Designing a minibinder for a cytidyltransferase-like protein

The target is a cytidyltransferase-like domain-containing protein from the Patescibacteria group, and the sequence here may be just one domain of it.

Target sequence: MKKTGMVFGVFDCLHEGHKYFLAEAAKQCDELFVVVATDEVVEELKGHYPERTYENRVGALKVFNARFQVLPGDEIVGSWEVFEKVRPDIVFLGYDQEAIAEELRQRKMPFLFLDAHHPERYKSSLMHLE

The binder is a helical miniprotein of 83 residues.

Starting design: MSKIISREEILEVARELAELGDLDQAVQFLFAANAVVEEDTPERRERMRRILERYLELVSRRGDEEPNRRLRERLRSLIRRLD

The site combines the target's strand and loop around F8 and V10, a helix carrying E44 and L45, a loop around V77 and W80, and an acid-rich stretch from Y95 to R107. The binder's second helix lies across the middle, flanked by its first and third.

Every structure and binding outcome here is a computational prediction, not an experimental measurement. Each step makes substitutions in the working design, the best binder so far.

Step 1. Problem: Does L23M+R54K give the target a stronger partner? Solution: No, a far weaker one is predicted. In helix 2, M23 keeps leucine's contacts with target V10, L45 and K46 but loses V42. In helix 3, K54 forms a salt bridge with target E98 but leaves A99. The lost nonpolar contacts may outweigh the new charge pair.

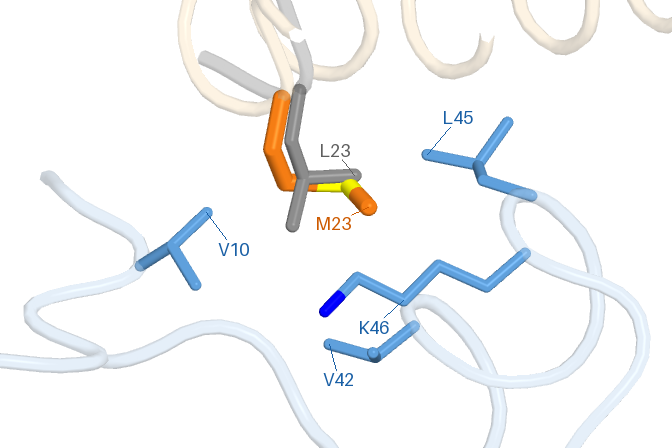
L23M beside target V10, V42, L45 and K46, with the old side chain gray, the new one orange and target residues blue. Each close-up shows one of several predicted models, with close polar atoms joined by dashes; the text goes by what most predictions agree on, which may be fewer bonds.

Step 2. Problem: Does the E43I+R47L variant outperform the working design at binding? Solution: No, it is predicted to underperform. Both positions are in helix 3, where I43, like the glutamate, only grazes target Q106. L47 still touches Q106 but cannot keep arginine's salt bridge to target E103. Binder R44 takes over that bridge, while binder Y55 loses target A99. Leucine may be too nonpolar for this edge.

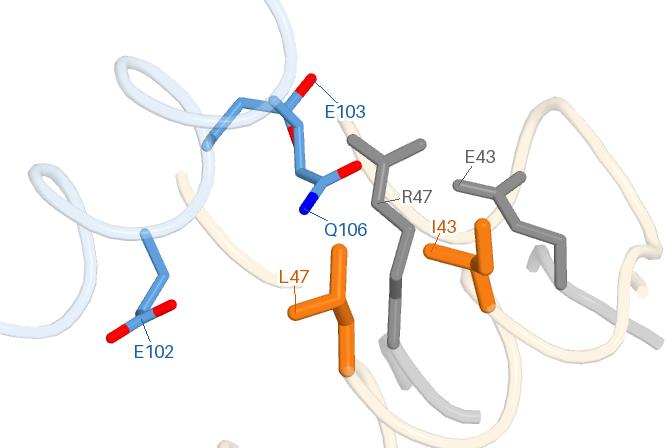
R47L and E43I with target E102, E103 and Q106.

Step 3. Problem: Does A18E+L30M do anything to binding? Solution: Yes, it is predicted to weaken it greatly. Originally, A18 in helix 1 and L30 in helix 2 both rest against target L45, and L30 also meets V77. The variant cannot be placed reliably. A charge beside this greasy patch is a plausible cause, though methionine may contribute.

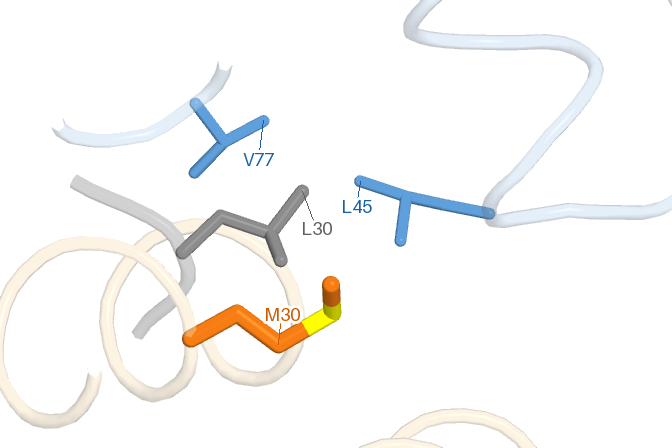
L30M with target L45 and V77.

Step 4. Problem: Does R15Y+F31Q make a stronger partner? Solution: No, a far weaker one in the model. R15 in helix 1 had a salt bridge and a hydrogen bond to target E44. F31 in helix 2 nestled among target F8, V77, G78, W80, F83 and I100. The variant's placement is uncertain, but losing a charge pair and putting an amide in a hydrophobic pocket could both be costly.

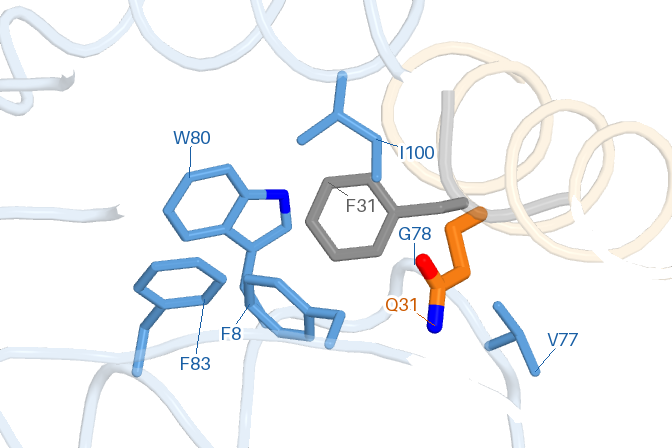
F31Q, laid onto the earlier design's pose, with target F8, V77, G78, W80, F83 and I100.

Step 5. Problem: Does Q25M+V36E outperform the working design? Solution: No, its computed binding is far poorer, with no dependable docking arrangement. In helix 2, Q25 had hydrogen-bonded to the backbone of target D96, which methionine's side chain cannot replicate. V36 had brushed target E103, which a glutamate might repel.

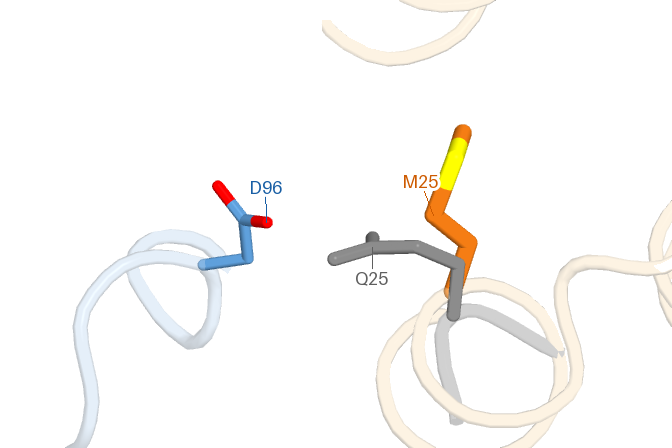
Q25M with target D96.

Step 6. Problem: Does Q28H affect binding at all? Solution: Not really, it is predicted to be neutral. Histidine at this helix 2 position keeps glutamine's hydrogen bond to the target D96 backbone and its contacts with Q97 and I100. It adds a hydrogen bond to Q97 without clear benefit, and Q28 stays.

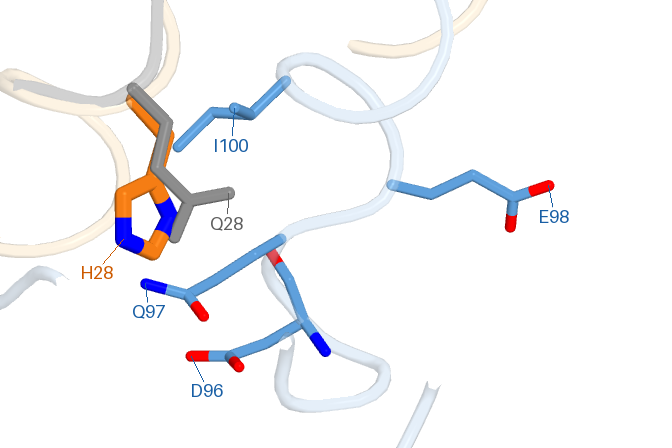
Q28H with target D96, Q97, E98 and I100.

Step 7. Problem: Does A32D+R54I give the target a stronger partner? Solution: No, a much weaker one is expected, and the model finds no convincing fit. A32 in helix 2 had sat against target A99, and R54 against E98 and A99. Aspartate probably brings an unwelcome charge into a tight space near target acids, although its effect cannot be separated from isoleucine's.

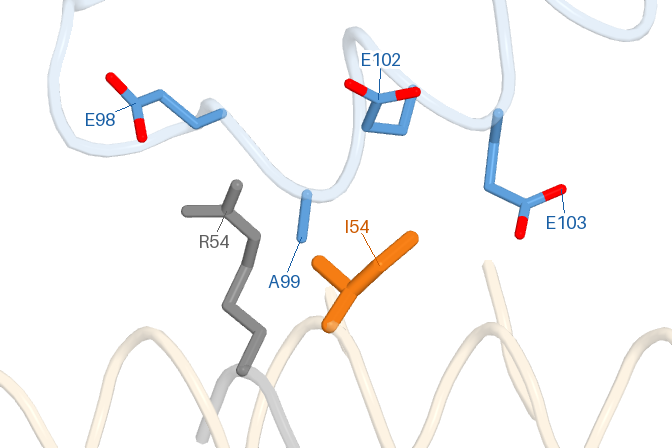
R54I with target E98, A99, E102 and E103.

Step 8. Problem: Does F31I+Y55F outperform the working design? Solution: No, it underperforms in the prediction. I31 holds target V77, W80 and I100 but loses F8, G78 and F83. F55 in helix 3 touches target A99 as tyrosine did. Binder D24 and Q25 gain hydrogen bonds, but the shorter, branched isoleucine may fill the pocket poorly.

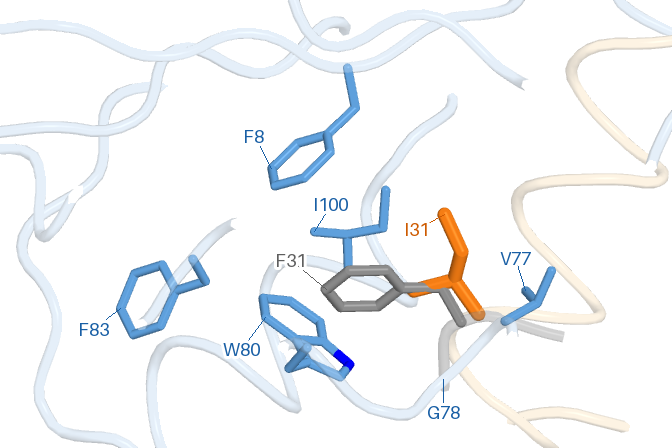
F31I with target F8, V77, G78, W80, F83 and I100.

Step 9. Problem: Does L20V+R47Q change binding? Solution: Yes, it is predicted to strengthen it, and both substitutions enter the working design. Position 20 in helix 1 has no lasting target contact either way. Q47 trades the salt bridge with target E103 for a hydrogen bond and touches E102. As in step 2, binder R44 takes up the bridge and Y55 loses target A99. Glutamine's ability to hydrogen-bond may explain the different result, but neither substitution is tested alone.

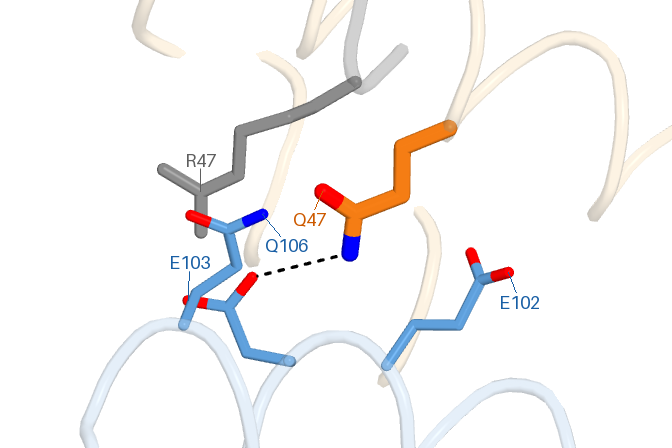
R47Q with target E102, E103 and Q106.

Step 10. Problem: Is L11N+R44L a stronger partner for the target? Solution: No, it is modelled as far weaker, with no trustworthy placement. L11 in helix 1 had leaned on target E44, and asparagine offers less nonpolar surface. In helix 3, leucine removes the charge that let R44 pair with target E103. Either loss could matter.

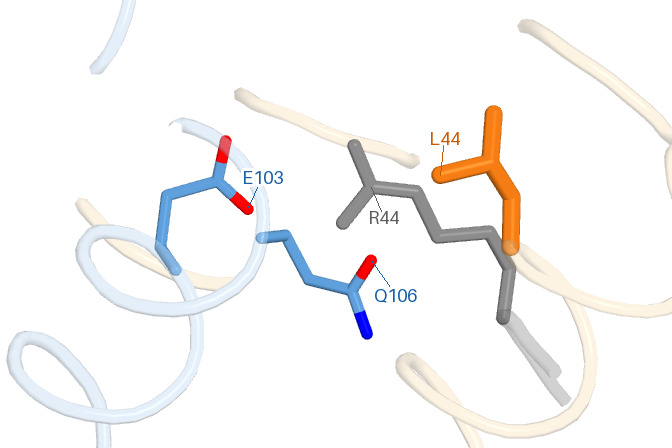
R44L with target E103 and Q106.

Step 11. Problem: Does R50V outperform the working design? Solution: No, predicted binding falls. R50 in helix 3 lies along target E102 and forms a salt bridge with it, whereas short, uncharged valine hardly reaches it. This single substitution suggests that the position benefits from length and positive charge.

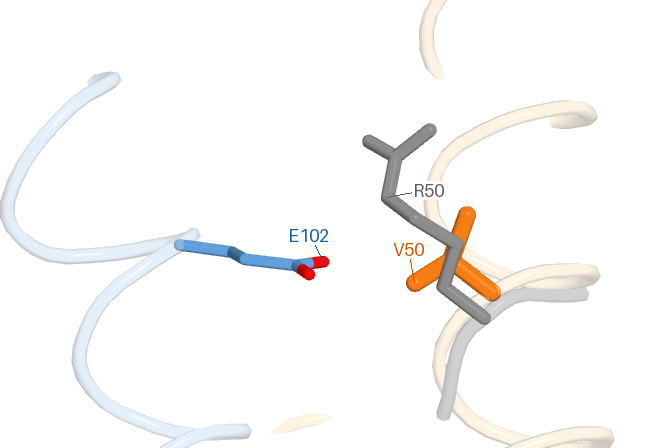
R50V with target E102.

Step 12. Problem: Does V27F+F31L do anything to binding? Solution: Yes, computed binding strengthens, and the pair is carried forward. In helix 2, V27 touched only target V10, while F27 also reaches G9, A37, V41 and V77. L31 keeps target V77 and I100, exchanges G78 and F83 for F8 and W80, and makes a backbone hydrogen bond with W80. Binder R15 loses its salt bridge to target E44. Moving the aromatic ring back one helical turn seems to fill the hydrophobic surface better.

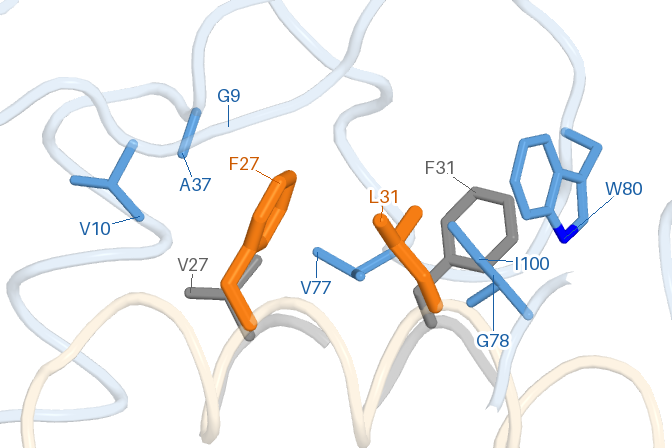
F31L and V27F with target G9, V10, A37, V77, G78, W80 and I100.

Step 13. Problem: Does A32K+R62D make a stronger partner? Solution: No, a far weaker one is predicted. K32 keeps alanine's contacts with target A99 and I100 and reaches Q97 and the D96 backbone. D62 in helix 3 loses arginine's faint touch on target H128. Elsewhere, some contacts form, but binder L31, Q47 and R54 lose their bonds to target W80, E103 and E98, respectively. The long lysine may be displacing its neighbors.

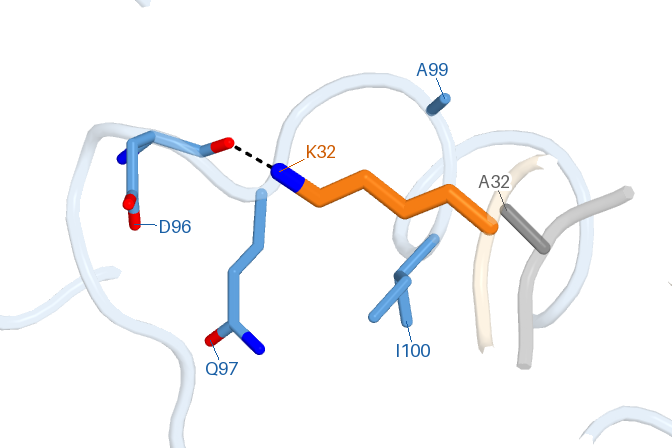
A32K with target D96, Q97, A99 and I100.

Step 14. Problem: Does Q28H outperform the current working design? Solution: Yes, it is predicted to, and it is kept. Q28 was touching only target Q97, while H28 adds I100 and a hydrogen bond to the F8 backbone. Binder D24 gains a bond to the target F11 backbone, and binder I51 and L58 make new contacts, though L30 leaves target L45. The same substitution was neutral in step 6, so its value appears to depend on the intervening changes, perhaps the neighboring F27 and L31.

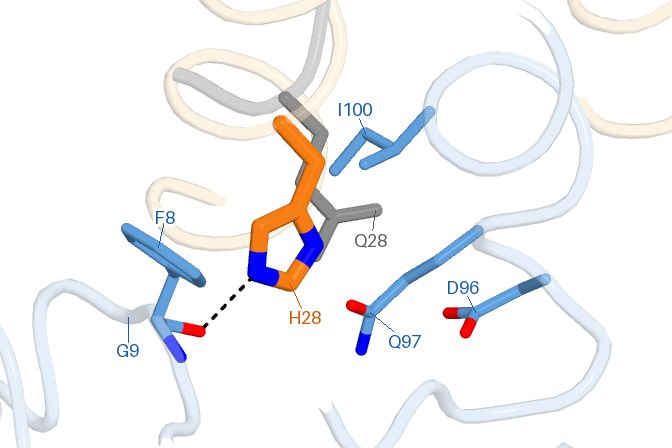
Q28H with target F8, G9, D96, Q97 and I100.

Step 15. Problem: Does A14K+R50K affect binding? Solution: Yes, it is expected to weaken it sharply, and the binder's position becomes uncertain. A14 in helix 1 had just skimmed target L45, where lysine may not fit. K50 preserves the charge that paired R50 with target E102, but has a different reach and shape. Either could be responsible.

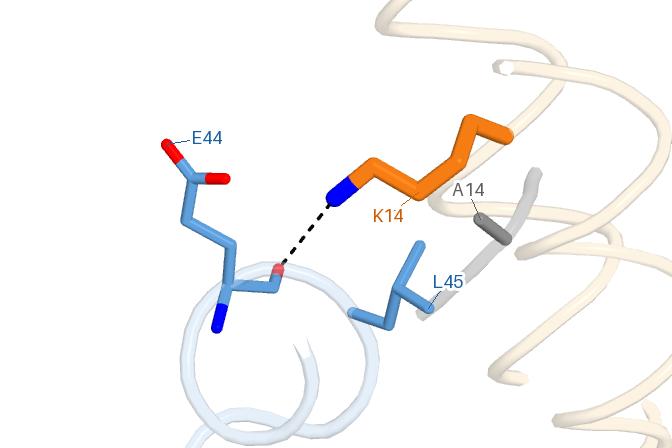
A14K with target E44 and L45.

Step 16. Problem: Does A32S+R54L give the target a stronger partner? Solution: No, an equivalent one in the model, so neither is kept. Small S32 retains target A99 and I100. L54 gives up arginine's salt bridge to target E98 and hydrogen bond to the Y95 backbone, resting against E98 and A99 instead. Nonpolar contact may compensate for those bonds.

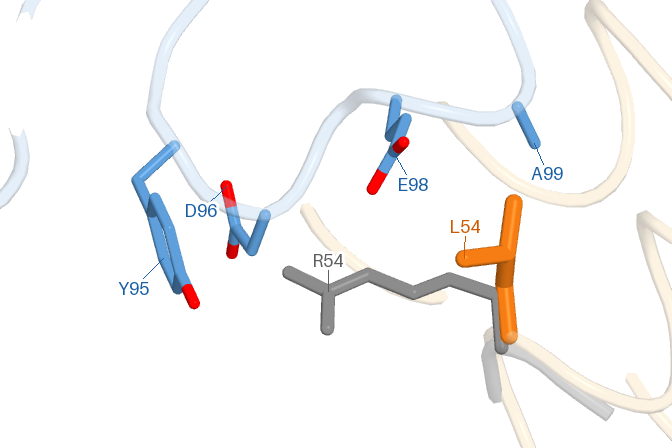
R54L with target Y95, D96, E98 and A99.

Step 17. Problem: Does L11R+V36A outperform the working design? Solution: No, they are predicted to perform alike, and the working design stands. R11 keeps leucine's contact with target E44 and adds a salt bridge, while A36 loses valine's slight contact with target E103. Exposed salt bridges compete with water, which may explain the lack of gain.

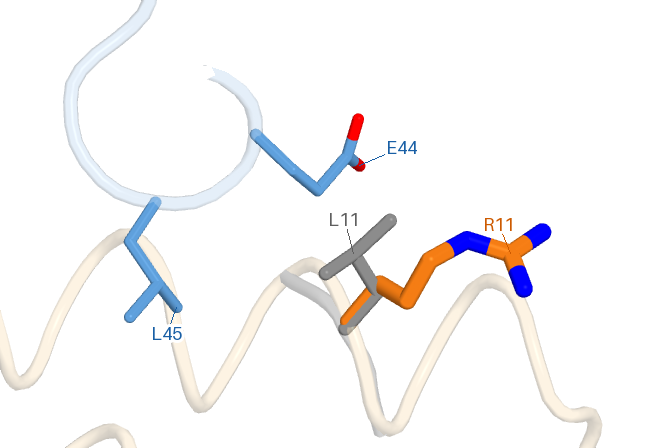
L11R with target E44 and L45.

The best design overall comes from step 14 and carries L20V+V27F+Q28H+L31 in place of F31, together with R47Q. Its predicted binding is far better than the starting design's, and its interface is modelled with confidence.

Final design: MSKIISREEILEVARELAEVGDLDQAFHFLLAANAVVEEDTPERREQMRRILERYLELVSRRGDEEPNRRLRERLRSLIRRLD

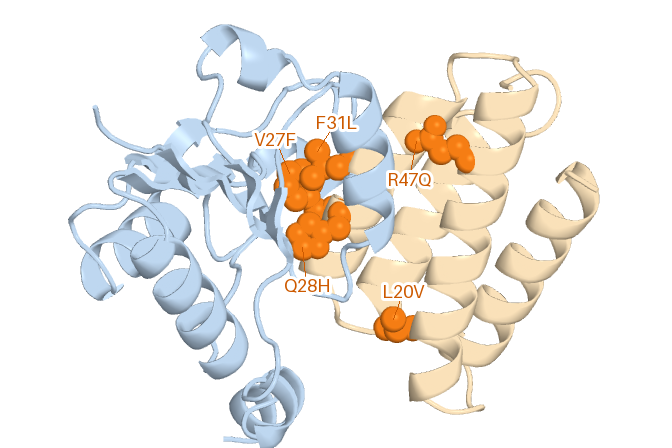
The final complex, with the target pale blue, the binder pale orange and side chains that differ from the start as orange spheres.

So what does this target want? The predictions favor a hydrophobic core on binder helix 2: leucine at 23 against target V10 and L45, leucine at 30 against V77, and phenylalanine at 27 paired with leucine at 31 across F8, V77, W80 and I100. In that setting, histidine suits position 28, and binder D24, H28 and N34 hydrogen-bond to the target's backbone. Position 32 appears to need something small, such as alanine or serine.

Along the acidic edge, the predictions favor arginines at binder 44 and 50, facing target E103 and E102, with glutamine at 47. On the other flank, binder R15 holds the backbone of target E44. Binder positions 11 and 54 can tolerate either leucine or arginine.

The predictions argue against shortening binder R50 to valine. They also disfavor variants with charges replacing binder A14, A18 or A32, or with glutamine or isoleucine at 31, though each of those substitutions came with a second that may share the blame.